Designing a minibinder against a DUF7344 domain-containing protein from Halobacteriales

Target sequence: MESMILRSRGSRVTDGQTTDARATDSEFSGSESRGEALAGLLSDPHCRYLLAYLRENANPVSVTEAVQYVVAEVTDTTPEDAPEDVQRRVRTWFHHGQLPALDDHGVIEFDPESGTVTLVTDPEGNR

Starting binder sequence: PPDLNIRLKLSNGIFFRLADFELIEQVGDVYVYYKVIGDYRIIFILFEGKWPAAVRDKDGRIFFYPNVEPVRQ

All structures here were generated by a model, and their effects on binding were computed rather than measured.

1. The first round tested D29->E/F63->K. Binder D29 formed a salt bridge with target R89, and binder F63 lay against target S33 and R34. From what the model says, the pair likely diminished binding. The binder moved, E29 only grazed target R89, and K63 hydrogen-bonded to the backbone of target E32. Binder I62 lost its backbone hydrogen bond to target R34. Glutamate kept the charge of aspartate, but its extra length may have suited the salt bridge less well. The starting design remained the current lead.

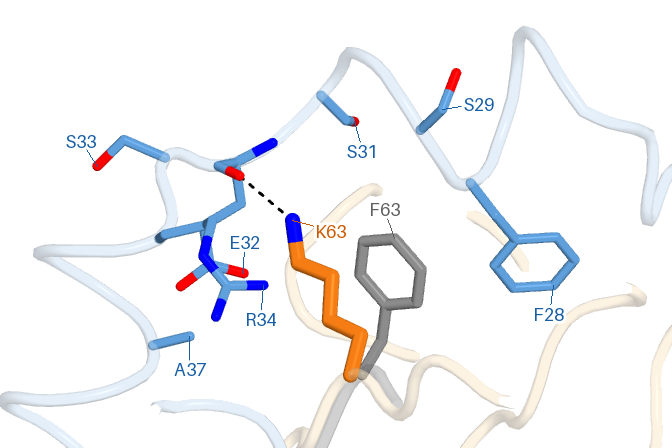
F63->K near target E32, S33 and R34, with the old side chain in gray, the new one in orange and the target's residues in blue. The close-ups each come from a single predicted structure, whose polar contacts are dashed; only those that persist from model to model count as bonds in the text.

2. Next came V27->A/V32->A. Binder V27 touched target R88 and T92, and binder V32 touched target H96. Under these edits, predicted affinity fell sharply. In a displaced pose, A27 still reached target R88 but not T92, while A32 stayed beside H96. The smaller side chains probably buried too little of this target helix. Neither edit was kept.

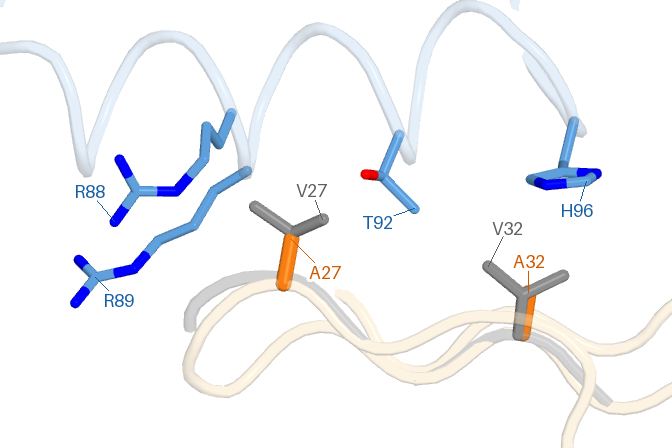
V27->A/V32->A with target R88, T92 and H96, the old binder overlaid on the new pose.

3. In I14->V/Y40->F, both original residues rested on target F28, and binder I14 also touched target M4. With the pair, the binder appeared in the model to bind about as tightly as before. It settled differently, with V14 against target E27 and F40 against target T24, D25 and F28. The retained ring at binder position 40 may have mattered more than its hydroxyl. The current lead stood.

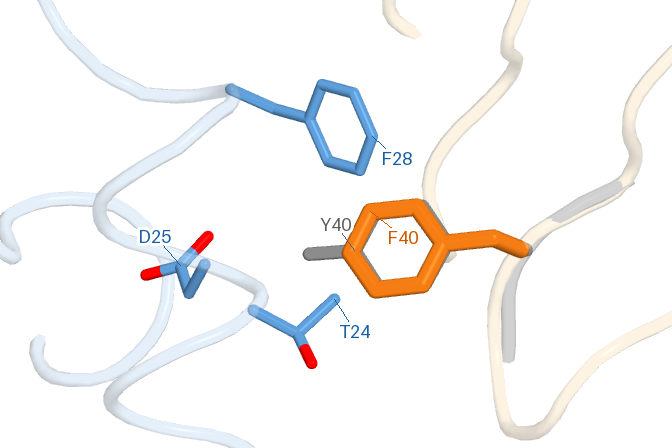
Y40->F with target T24, D25 and F28, the old binder overlaid on the new pose.

4. This round tried F16->Y/F47->L. Binder F16 contacted target M4 and F28, while binder F47 spanned target R89, V90 and W93. As far as predicted binding went, the combination was strongly detrimental and was dropped. The binder repositioned, Y16 only brushed target A23 and F28, and L47 retained just W93. Both edits thinned the contact around an aromatic target residue, so either could have been responsible.

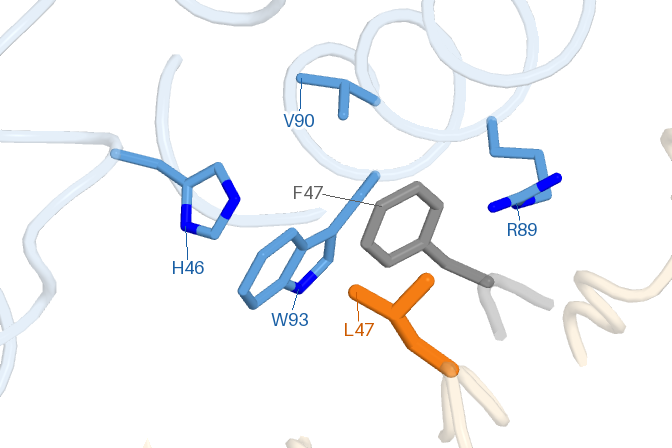
F47->L with target R89, V90 and W93.

5. The edits were D20->N/V32->W. Binder D20 sat in a loop without a consistent target partner, and binder V32 lay against target H96. From what the model says, they likely weakened binding greatly, and they were discarded. The variant could not be placed reliably, so its contacts were unknown. Tryptophan may have been too bulky for a site that had held valine.

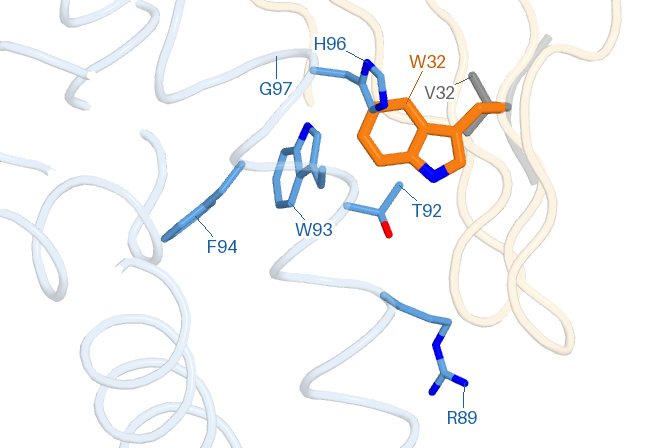
V32->W near target T92, W93 and H96.

6. V55->I/D57->R changed neighbouring sites on one binder strand. V55 touched target F28, while D57 had no lasting contact. Under this pair, computed affinity went up, and the variant became the current lead. I55 stayed on target F28, and R57 formed a salt bridge with target D25. As the binder adjusted, its R61 also paired with target D104, despite lying near the positive target R34, and its I62 lost the hydrogen bond to R34. Turning a negative charge positive near an acidic residue plausibly helped, as might the larger hydrophobic side chain.

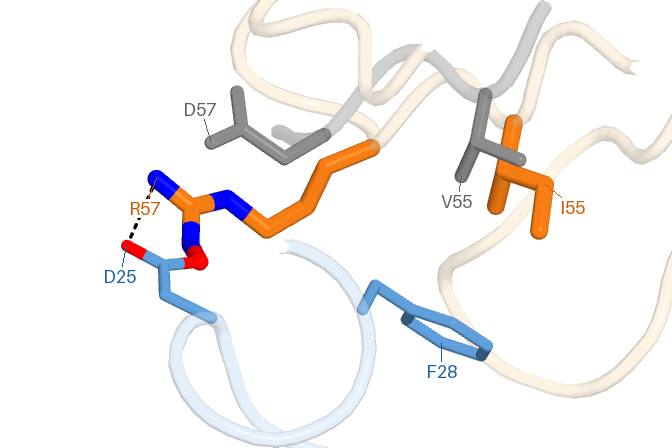
V55->I/D57->R with target D25 and F28.

7. The new lead received E25->A/F47->M. Binder E25 touched target T92 and hydrogen-bonded to H96, and binder F47 now met target H46, V90 and W93. With these edits, the binder was predicted to bind far less tightly, and they were set aside. No dependable binding arrangement emerged. Alanine could not supply the side-chain hydrogen bond and methionine lacked a flat ring, either of which might account for the loss.

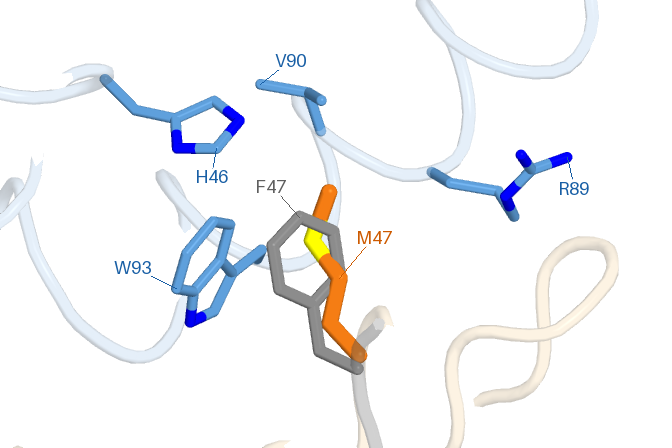
F47->M near target H46, V90 and W93.

8. Next was F47->W/F64->M. Binder F47 lay against target H46, V90 and W93, and binder F64 against target L41, G97 and A101. For modelled binding, the pair was highly detrimental and was not retained. W47 touched only target R89, while M64 reached L41, W93, G97 and Q98. Binder R61 lost its salt bridge, and binder V27 left target R89 and T92. The new shapes may have pushed the binder out of register.

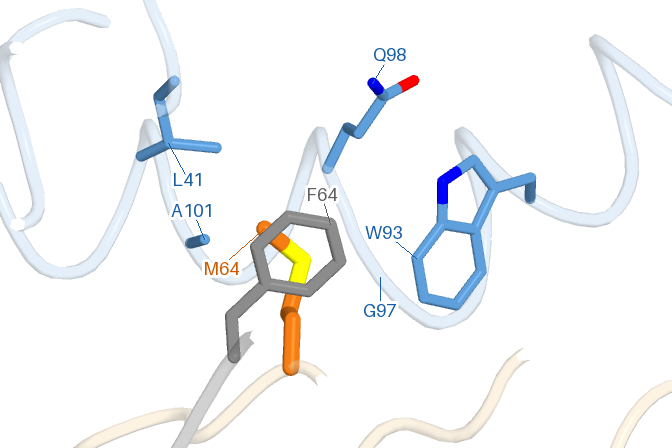
F64->M with target L41, W93, G97, Q98 and A101.

9. This round combined F15->L/Y40->E. Binder F15 made a backbone-to-backbone hydrogen bond with target T18, and binder Y40 rested on target F28. From what the model says, binding likely suffered badly, so the current lead stayed. The variant's position on the target was uncertain. Leucine could in principle make the same backbone bond, which cast more suspicion on placing glutamate beside target F28 and near the acidic D25.

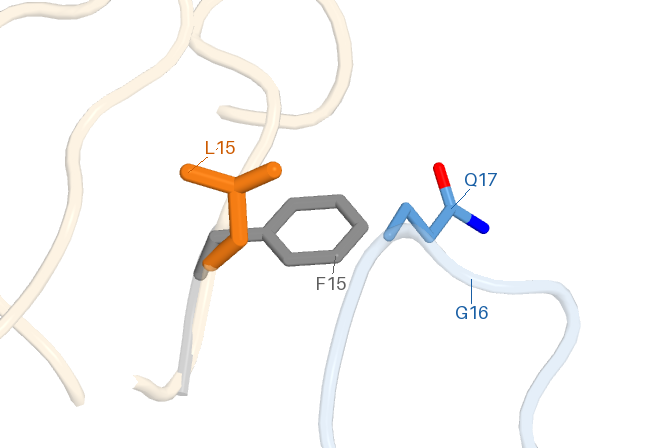
F15->L near target G16 and Q17, the variant overlaid on the earlier design's pose.

10. In V30->I/F47->W, binder V30 had touched target R89 and T92, and binder F47 had touched target H46, V90 and W93. Under these edits, expected affinity dropped steeply, and neither was adopted. I30 kept the same partners, W47 lost target V90, and binder P52 gained contact with W93. Such modest differences did not explain so large a loss, although tryptophan at position 47 had now appeared in both this setback and round 8.

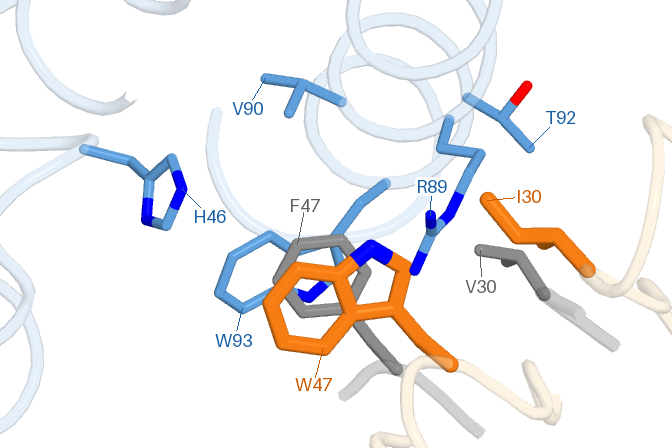
V30->I/F47->W with target H46, R89, V90, T92 and W93.

11. The next edits were I45->F/P52->M. Binder I45 sat against target W93 and H96, while binder P52 only skimmed W93. With the pair, the binder appeared to bind much less tightly in the model, leaving the current lead in place. F45 exchanged target H96 for G97, and M52 lay against W93. Extra bulk may have crowded that tryptophan, or removing proline may have loosened the binder's loop.

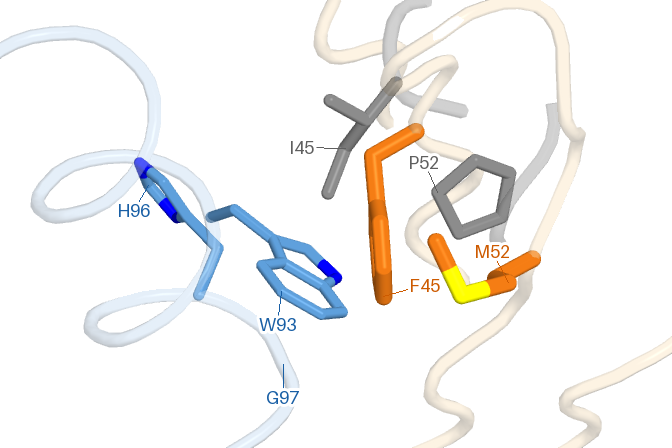
I45->F/P52->M with target W93, H96 and G97.

12. This round tested R17->E/F63->P. Binder R17 touched target Q17, and binder F63 covered target D25, F28 and S29. As far as computed binding went, the pair was detrimental and was dropped. In the altered pose, E17 grazed target T18 and P63 grazed D104. Binder R61 and I62 lost their salt bridge and backbone hydrogen bond to target D104. Proline, which lacks a backbone NH and fits poorly in strands, probably disturbed this stretch.

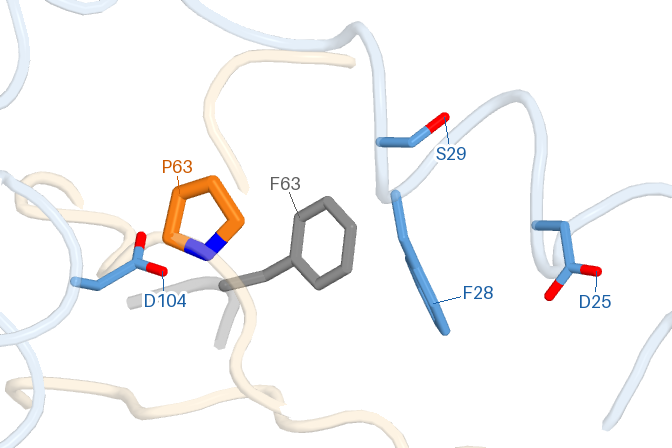
F63->P with target D25, F28, S29 and D104.

13. I55->T/R57->M revisited the positions from round 6, where binder I55 touched target F28 and binder R57 paired with target D25. From what the model says, this likely diminished binding severely, and the earlier residues stayed. Neither replacement held a steady contact, and the binder's movement also separated its R61 from target D104. The result supported a hydrophobic residue at 55 and a positive one at 57, without separating their contributions.

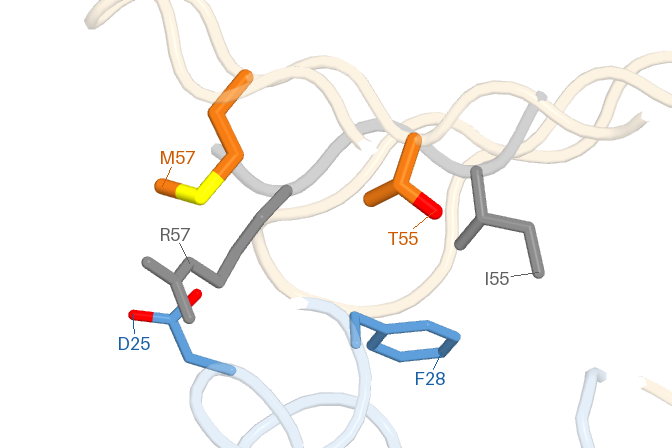
I55->T/R57->M with target D25 and F28.

14. Next came F47->L/R61->W. Binder F47 contacted target H46, V90 and W93, while binder R61 lay alongside target R34 and formed a salt bridge with D104. Under these edits, predicted affinity fell a long way, and they were rejected. The model found no trustworthy placement. Losing the ring at 47 and the charge at 61 may have weakened separate anchors at once.

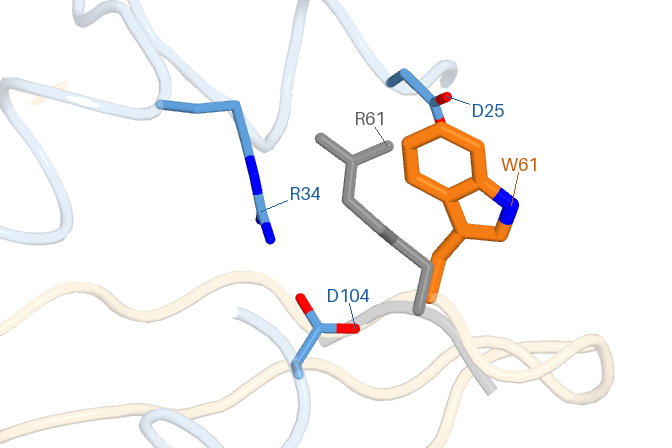
R61->W near target D25, R34 and D104, the variant overlaid on the earlier design's pose.

15. In Y40->I/R61->F, binder Y40 had rested on target F28, and binder R61 had contacted target R34 and D104. With the pair, the binder was modelled as binding far less tightly, so the current lead held. I40 touched target D25 instead of F28, and F61 met target R34, A37 and H105. The salt bridges from binder positions 57 and 61 both disappeared. The new contacts, and relief from like-charge repulsion with target R34, apparently did not compensate.

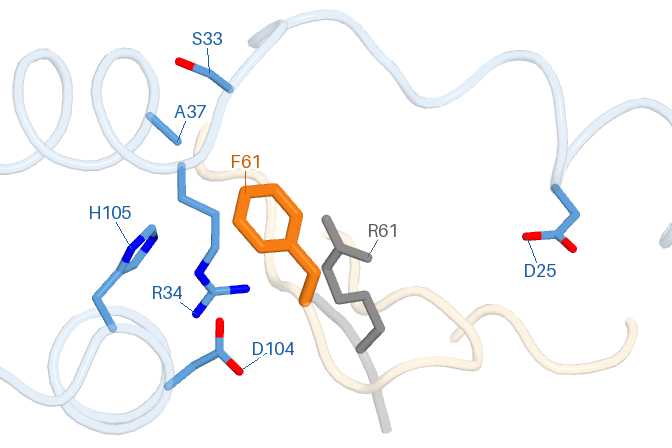
R61->F with target R34, A37, D104 and H105.

16. The edits were I14->R/F64->Y. Binder I14 touched target E27, and binder F64 lay against target L41, G97 and A101. As far as predicted binding went, the pair was beneficial, and it became the current lead. R14 made no consistent contact, whereas Y64 preserved the ring's contacts and added a hydrogen bond to target W93. Binder F47 also regained target R89, and binder P52 settled against W93. The added hydroxyl was the likelier cause, though it was not tested alone.

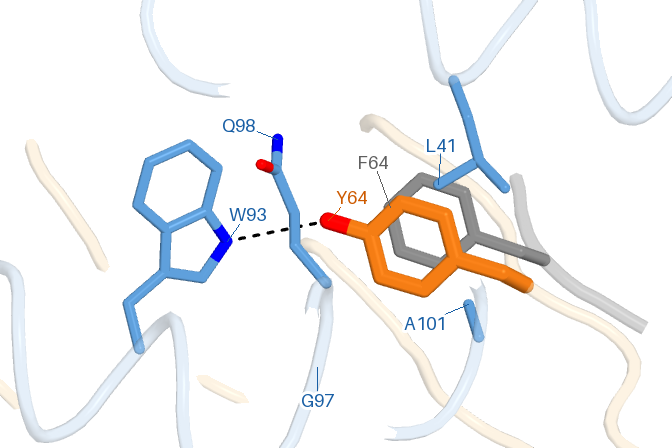
F64->Y with target L41, W93, G97 and A101.

17. That design received N12->T/R61->K. Binder N12 hydrogen-bonded to the backbone of target E27, and binder R61 still contacted target R34 and D104. From what the model says, the edits likely reduced binding greatly, and they were not kept. The binder slid, leaving T12 against target F28 and K61 without a stable partner, and binder Y64 lost its hydrogen bond to target W93. Charge alone may not have sufficed at 61, since lysine lacks arginine's broad hydrogen-bonding group, but the lost asparagine bond could also have mattered.

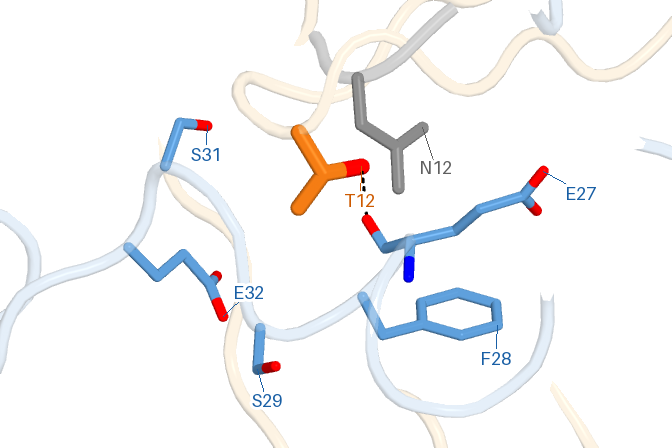
N12->T with target E27, F28 and S29.

18. This round tried F47->V/R61->S. Binder F47 spanned target R89, V90 and W93, and binder R61 contacted target R34 and D104. Under the pair, computed affinity went down, and the current lead stayed. V47 retained only target W93, and S61 scarcely reached R34 or D104. The binder reseated, and its Y65 gained a hydrogen bond to target E32. Such rearrangement might explain why the loss was milder than in other rounds that changed these positions.

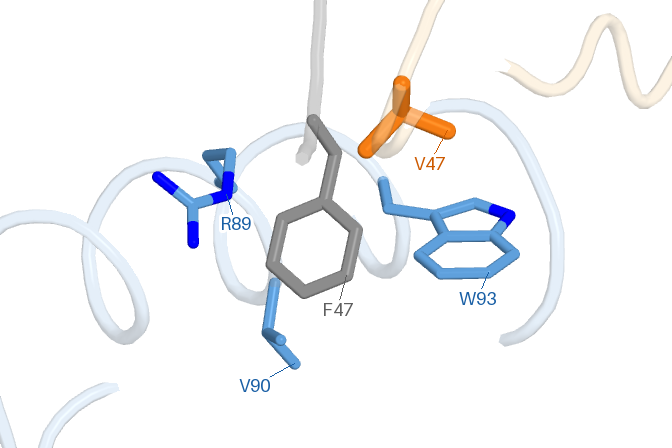
F47->V with target R89, V90 and W93.

19. In F15->L/Y65->F, binder F15 had no persistent contact, while binder Y65 touched target F28 and hydrogen-bonded to the backbone of F28 and G30. With these edits, the binder was predicted to bind about as tightly, and they were not carried forward. L15 remained unengaged, and F65 and binder N12 both met target G30 in an adjusted pose. These contacts may have offset the lost hydrogen bonds. The tolerance of leucine here also pointed toward Y40->E as the problem in round 9.

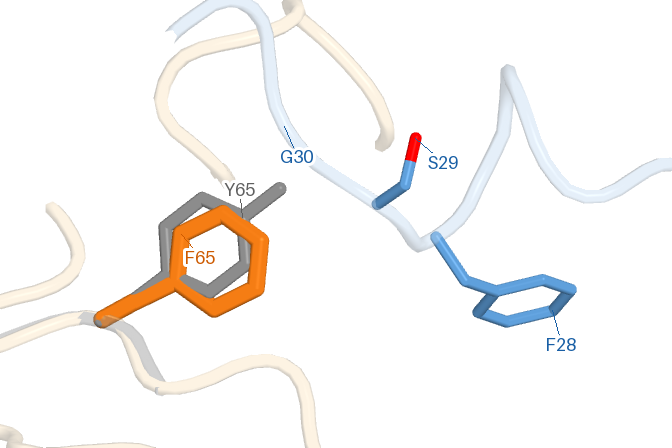
Y65->F with target F28, S29 and G30, the old binder overlaid on the new pose.

The best design overall came from round 16 and carried I14->R/V55->I/D57->R/F64->Y. It was predicted to bind far better than the starting design, with a confidently modelled interface.

Final binder sequence: PPDLNIRLKLSNGRFFRLADFELIEQVGDVYVYYKVIGDYRIIFILFEGKWPAAIRRKDGRIFYYPNVEPVRQ

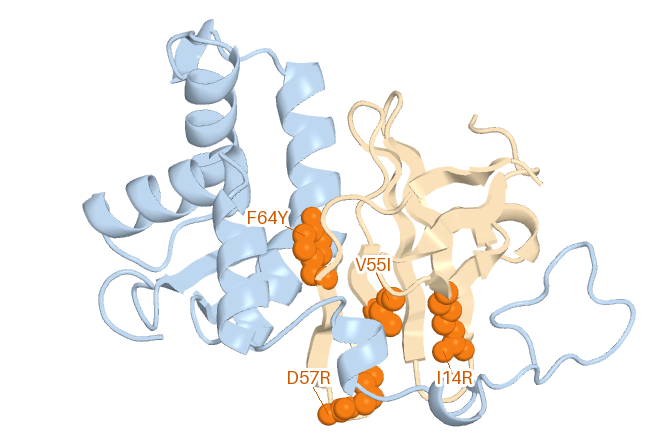
The whole final complex, with the target in pale blue, the binder in pale orange and the side chains that differ from the start as orange spheres.

Because edits came in pairs, preferences at individual positions remained inferences. Around target W93 and its helix, the predictions favored a close fit: phenylalanine at binder position 47, isoleucine at 45, proline at 52 and valines at 27, 30 and 32. Every variant that made these residues larger or smaller was predicted to bind less well. Tyrosine was favored at 64, where its ring lay against target L41, G97 and A101 and it hydrogen-bonded to W93. Around target F28, the predictions favored hydrophobic cover from binder F16, I55 and F63, with either tyrosine or phenylalanine at 40.

Among polar contacts, the predictions favored arginines at binder positions 57 and 61, facing target D25 and D104. They also favored keeping binder D29 opposite target R89, binder E25 opposite target H96 and binder N12 beside the backbone of target E27. Binder positions 14 and 15, and the hydroxyl at 65, looked more forgiving. The changes to avoid, on these predictions, were replacing F47 or R61, putting a non-aromatic residue at 40, and inserting proline into the binder strand that met target D104.